Student: The target is a Nudix hydrolase domain-containing protein from Methyloceanibacter: MPARVDAWGCEALYTPMAVIDLSAVILYDDQDRILLQHRTDDAPTFPGYWSFFGGGVEPGETLEEAAVREAYEELSYALKAPCHWLSQRFSNAGRAYAQHIFLEPYDGAELILGEGQAMKWFAPNETGVLLMSAHARAAVEALDRWLAWASADVTGEGD

The starting design is an 83-residue minibinder: MTTEELIERILRAARANGIISAGEPPEEGDGPDEEFLMLQILLNKVRRALRDDADEMSPEAVAEYRELARLLERAIAELNAAR

Backbone model:
Amino acid sequence: MPARVDAWGCEALYTPMAVIDLSAVILYDDQDRILLQHRTDDAPTFPGYWSFFGGGVEPGETLEEAAVREAYEELSYALKAPCHWLSQRFSNAGRAYAQHIFLEPYDGAELILGEGQAMKWFAPNETGVLLMSAHARAAVEALDRWLAWASADVTGEGD
Amino acid sequence: MTTEELIERILRAARANGIISAGEPPEEGDGPDEEFLMLQILLNKVRRALRDDADEMSPEAVAEYRELARLLERAIAELNAAR
Repeated sequence: MPARVDAWGCEALYTPMAVIDLSAVILYDDQDRILLQHRTDDAPTFPGYWSFFGGGVEPGETLEEAAVREAYEELSYALKAPCHWLSQRFSNAGRAYAQHIFLEPYDGAELILGEGQAMKWFAPNETGVLLMSAHARAAVEALDRWLAWASADVTGEGD
Repeated sequence: MTTEELIERILRAARANGIISAGEPPEEGDGPDEEFLMLQILLNKVRRALRDDADEMSPEAVAEYRELARLLERAIAELNAAR
């Protein structure tokens, strides 16, 4: 799309920074662990980082449709009712992103990792040693607080 | 009953059974679906307890947890239908 033209016809001076939409998926299991992806060392963004599964939203897709497609492509996992939990804005290499995070409880179906990546289950409070972006770490920390609120064992409430 | 009333009943039962902390839930996201997150996390916890701990629970507690799971499933379905 060309830049918006102002009253003076100066199109380039008023181009808003395009925001790239990403849809991300966090599967969580019945032990409150989350599934993370270890990005390859040649990944175009955040090489070698641990991050969420997901990717760019394609033309004509909703945010949810992108999450469903990416989970199937990267994990062979058919999302049933993903919950859009959080949207994060961040910048990387001069580009603006909006990452839309969907959560779904893992139902135990087999996971088959896409070629060239590793995956692993972590409790959110065990991720501190991982190389993660600040925005991904913030999301994991926020999720940990929700899980602690909903867990009597973690807070010492109830047996 | 309304979906709001259903959720209030769920939270009251979850607190009574020690499933959630007494305090307010976290003020976390700017996504539209924090109620879904809350309900799905609670359902996961209730299902885990029924799967793993039922033999250590009284029959009355098992029945309460089963009813809570049913209410959670209903609330999730009602919120999803309204989307």

Where do they meet?

Tutor: A long binder loop and helix 2 lie against the target's helix bearing W146 and W149, and its strands bearing Y28, C83 to W85 and L103. The structures and binding changes here all come from computational prediction, not measurement.

Student: What happens with I19→F and I20→V in the binder's loop?

Tutor: Predicted binding is essentially unchanged. Position 19 only grazes the target either way, and the shorter V20 keeps the target's W149 while losing A150. The starting design remains the parent sequence.

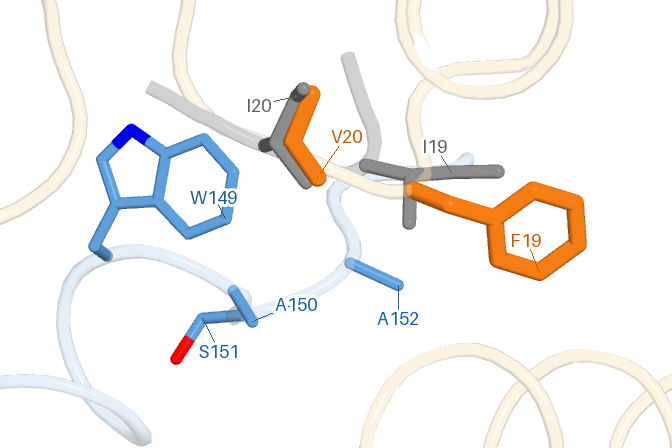
I19→F and I20→V near the target's W149, A150, S151 and A152, with old side chains gray, new ones orange and target residues blue. Only one of the repeated predictions is pictured each time, with dashes for its possible hydrogen bonds; only those that persist from model to model count as bonds in the text.

Student: And G23→D, further along?

Tutor: It is predicted to strengthen binding greatly, and becomes the parent sequence. Position 23 gives up its backbone hydrogen bond to the target's W149, but binder residues I19, A22 and P26 gain backbone bonds to S151, W149 and W146. Aspartate is less flexible than glycine and may settle the loop into a better shape.

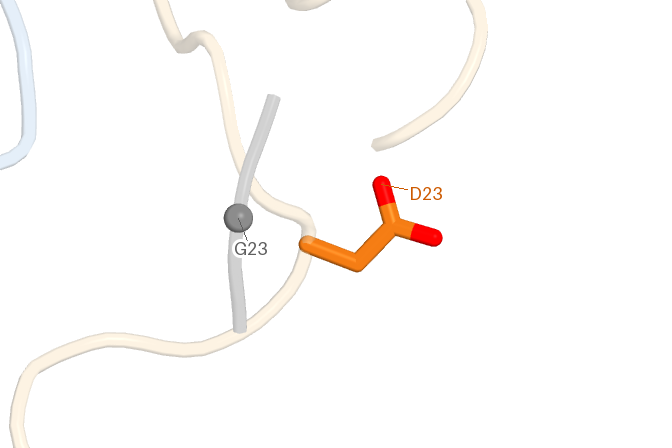
G23→D, with the old binder overlaid on the new pose and no target residue near enough to draw.

Student: What about P25→F?

Tutor: That is predicted to weaken binding, so proline stays. Both side chains rest against the target's W146 and W149, but the binder's A22, E24 and P26 lose backbone hydrogen bonds. Proline's rigidity probably helps position those neighbors.

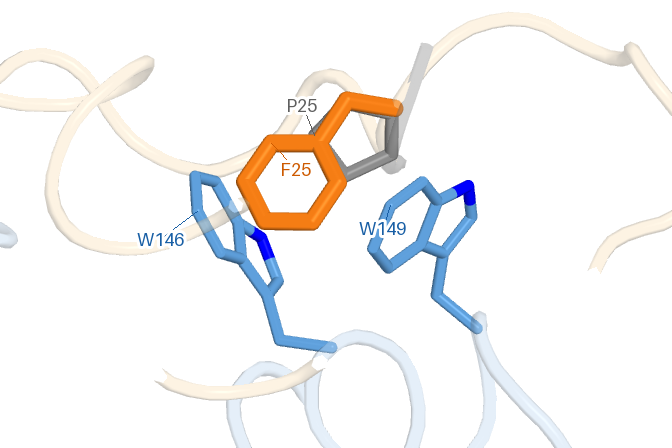
P25→F beside the target's W146 and W149.

Student: How does D33→I fare, just before helix 2?

Tutor: The candidate is predicted to weaken binding severely and is dropped. D33 hydrogen-bonds to the backbone of the target's H84. Isoleucine lies against W85 and W146 instead, and that greasy contact apparently cannot replace the polar attachment.

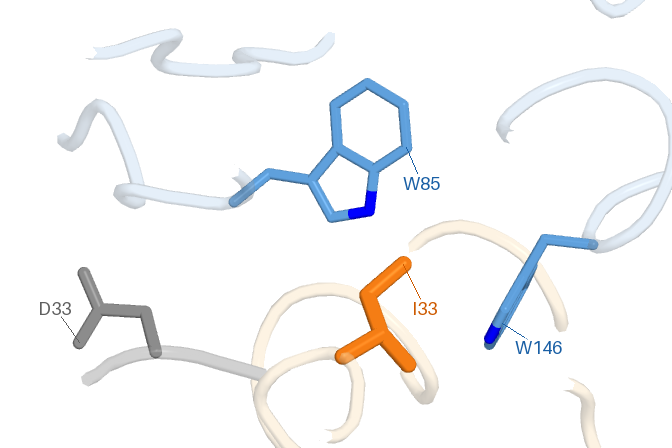
D33→I near the target's W85 and W146, with the old binder overlaid on the new pose.

Student: Does L37→Y in helix 2 change anything?

Tutor: Predicted binding weakens sharply, so leucine remains. It sits among the target's C83, W85, L103 and W146. Tyrosine reaches Y28 and L143 but leaves C83 and W85, and several loop hydrogen bonds disappear. Its long, hydroxyl-tipped side chain may fit this largely nonpolar pocket poorly.

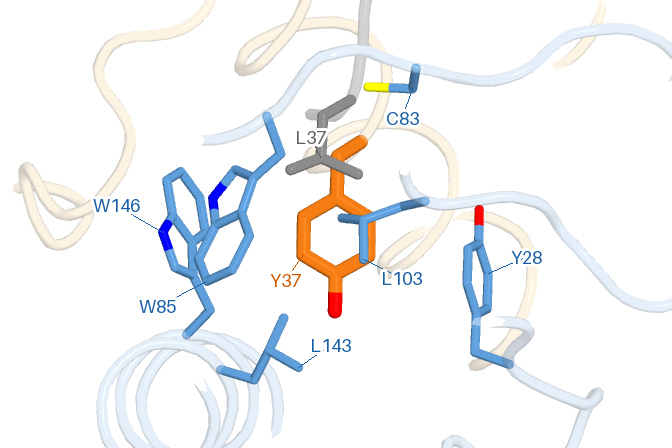
L37→Y among the target's Y28, C83, W85, L103, L143 and W146.

Student: And R51→L, later in that helix?

Tutor: The prediction barely moves, and the mutation is not kept. The salt bridge to the target's D30 goes, but the pose shifts and the binder's E34 pairs with the target's R145, perhaps compensating.

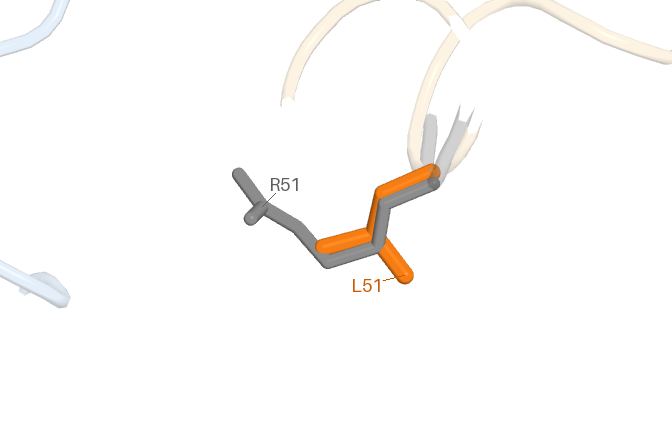
R51→L, with the old binder overlaid on the new pose and no target residue within drawing range.

Student: What does E34→Q do?

Tutor: It leaves predicted binding about level, so glutamate stays. Contact with the target's W146 gives way to a hydrogen bond with the W85 backbone, apparently an even trade.

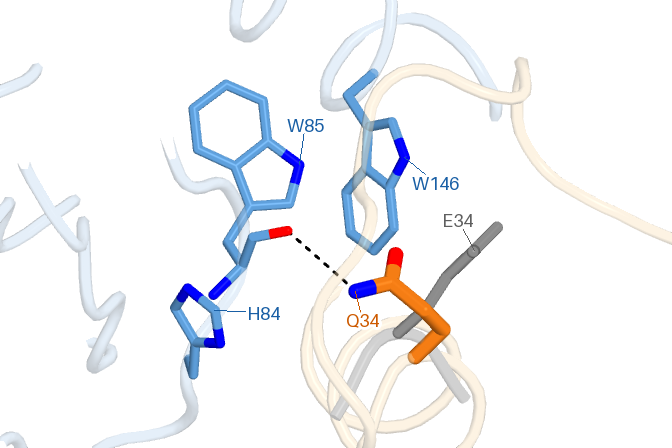
E34→Q near the target's H84, W85 and W146.

Student: How about Q40→R in helix 2?

Tutor: This is predicted to strengthen binding, and joins the parent sequence. Glutamine rests on the target's P105. Arginine keeps that contact and adds hydrogen bonds to the backbone of A81 and L103. Its long reach and multiple donors probably suit those backbone oxygens.

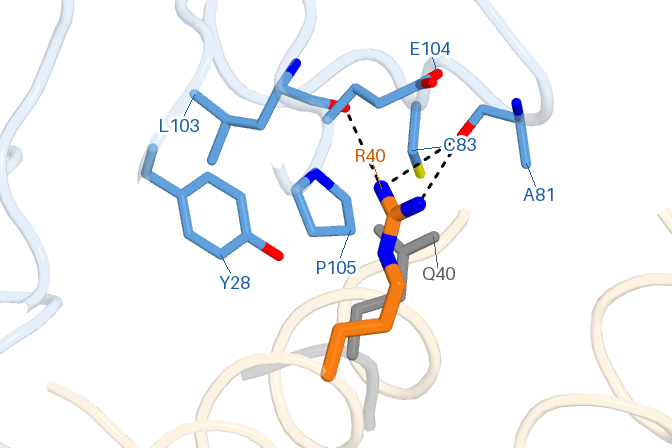
Q40→R near the target's Y28, A81, C83, L103, E104 and P105.

Student: Back in the loop, P26→A?

Tutor: Much weaker binding is predicted, so it is discarded. Proline nestles against the target's R145 and W146, with a backbone hydrogen bond to W146, whereas alanine only brushes that tryptophan. The ring likely supplies both contact surface and stiffness.

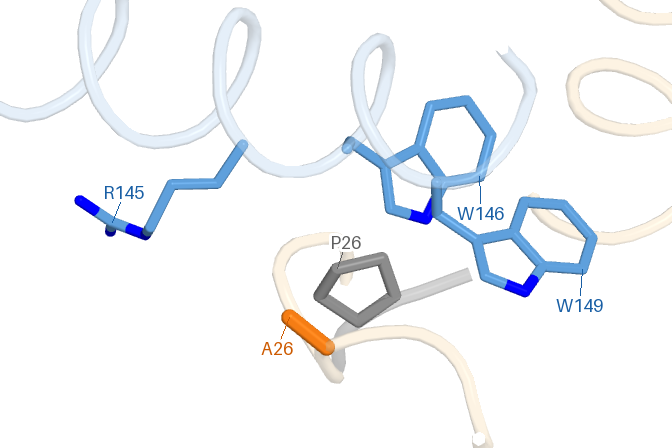
P26→A beside the target's R145, W146 and W149.

Student: What about L37→F?

Tutor: Phenylalanine is predicted to strengthen binding and is carried forward. It exchanges the target's C83 for L143 while holding W85, L103 and W146. Unlike tyrosine it retains W85, suggesting that the hydroxyl was the difficulty, although the parent sequence also differs.

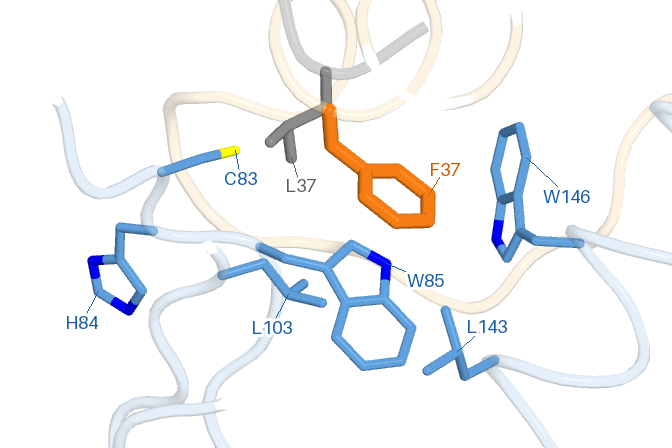
L37→F among the target's C83, H84, W85, L103, L143 and W146.

Student: And P26→H?

Tutor: That is predicted to weaken binding greatly, and proline stays. Histidine makes no lasting contact where proline touches the target's R145, W146 and W149. With both a smaller and a larger replacement faring badly, proline's particular shape seems to matter.

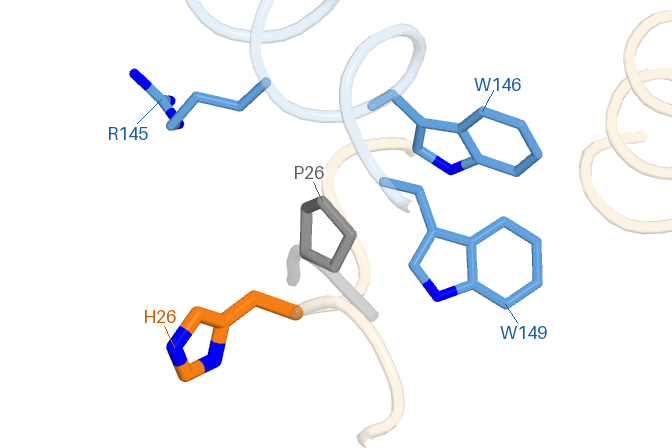
P26→H near the target's R145, W146 and W149.

Student: What comes of N17→L in helix 1 together with D33→L?

Tutor: Predicted binding weakens a great deal, and neither is kept. Position 17 has no stable target contact before or after. L33 still touches the target's C83 and H84 but loses the hydrogen bonds to H84. That echoes D33→I, though the two mutations cannot be separated here.

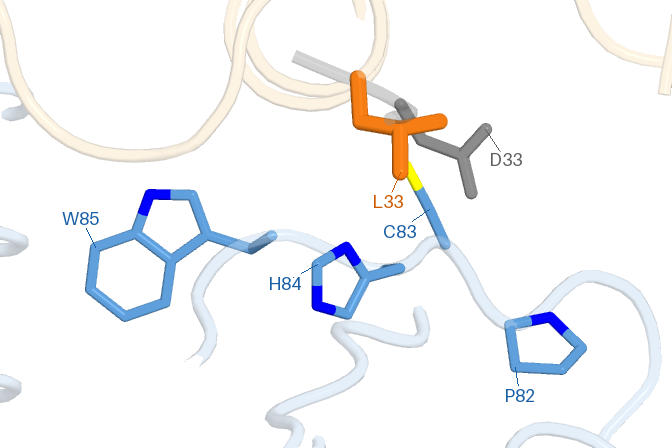
D33→L near the target's P82, C83, H84 and W85.

Student: And P32→A in the loop with F37→I?

Tutor: Together they are predicted to strengthen binding, giving a new parent sequence. Alanine gives up proline's contact with the target's H84. Isoleucine regains C83, releases L143 and keeps W85, L103 and W146. A compact side chain may seat the helix better, but neither mutation alone can be credited.

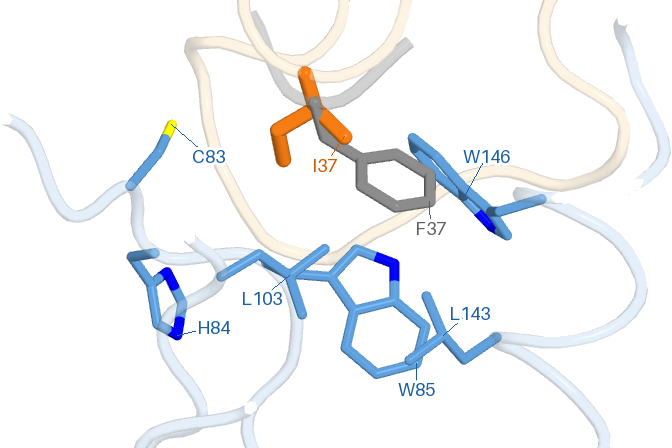
F37→I among the target's C83, H84, W85, L103, L143 and W146.

Student: How does the loop take E28→M?

Tutor: The mutation is predicted to weaken binding and is set aside. Methionine leans on the target's W146, which glutamate hardly reaches, but the binder's D30 loses its hold on W85, L86 and S87. That loss plausibly outweighs the gain.

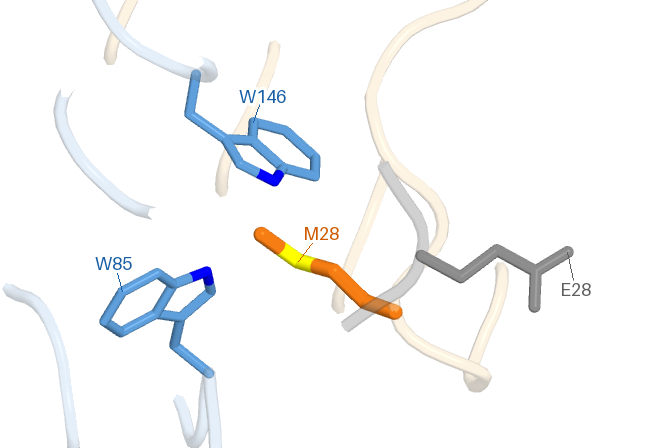
E28→M near the target's W85 and W146.

Student: What about R40→Y with R83→E, at the binder's C-terminus?

Tutor: The pair is predicted to weaken binding substantially, so both arginines stay. Y40 keeps the target's P105 but loses the backbone bonds to A81 and L103. E83 loses those to A81 and P82, and brings negative charge near the target's E64. Either mutation could be responsible.

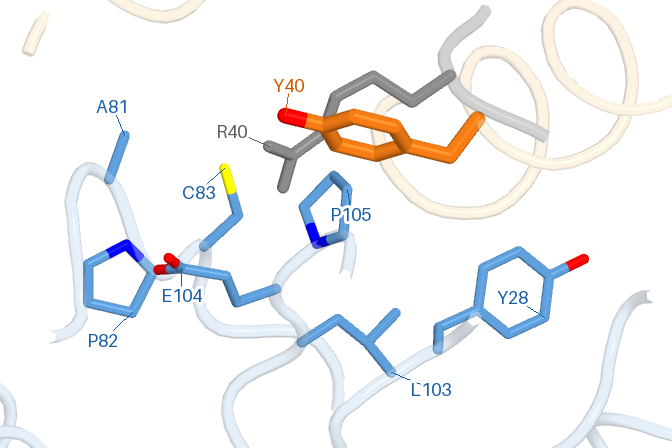
R40→Y near the target's Y28, A81, P82, C83, L103, E104 and P105.

Student: And I37→H?

Tutor: No real change is predicted, and isoleucine remains. Histidine touches the same four target residues and hydrogen-bonds to the H84 backbone, which may offset the cost of burying a polar group.

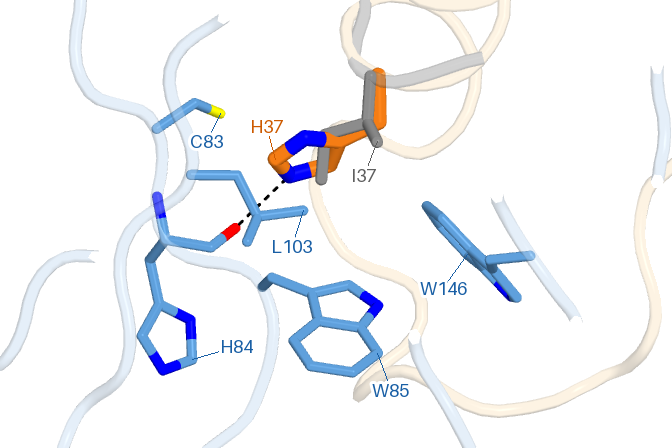
I37→H among the target's C83, H84, W85, L103 and W146.

Student: What does F36→W do next door?

Tutor: It is predicted to weaken binding heavily and is not kept. Phenylalanine covers the target's A81 and C83, while tryptophan moves onto C83 and L103. The binder's I19 and D30 lose backbone hydrogen bonds, so the larger ring may nudge the binder out of position.

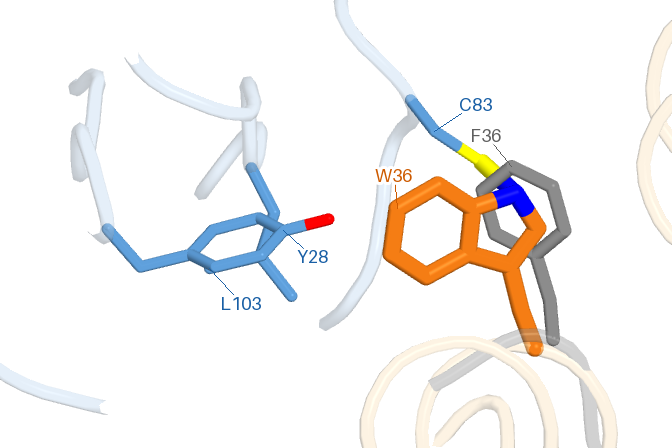
F36→W near the target's Y28, C83 and L103, with the old binder overlaid on the new pose.

Student: Which design comes out best overall?

Tutor: The one carrying G23→D, P32→A, L37→I and Q40→R: MTTEELIERILRAARANGIISADEPPEEGDGADEEFIMLRILLNKVRRALRDDADEMSPEAVAEYRELARLLERAIAELNAAR

Its modelled interface is confident, and it is predicted to bind far more strongly than the starting design.

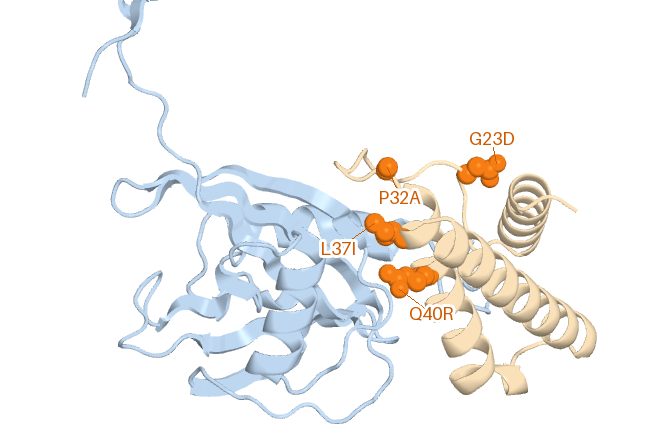
The final complex, with the target pale blue, the binder pale orange and side chains that differ from the start as orange spheres.

Student: So what does this target want from a binder?

Tutor: The predictions favor a nonpolar helix face, with binder residues F36, I37, M38 and I41 covering the target's C83, W85, L103 and W146. Position 37 accepts isoleucine, phenylalanine or even histidine. Around that core, they favor arginines at binder positions 40 and 83 donating hydrogen bonds to the target's backbone, and a loop with prolines at 25 and 26 and aspartates at 23 and 33. Binder positions 19, 20, 34 and 51 appear more forgiving.

They disfavor tyrosine at 37, tryptophan at 36, replacing either of those prolines, and swapping the loop's E28 or D33 for greasy side chains, where added packing comes at the expense of hydrogen bonds to the target's backbone.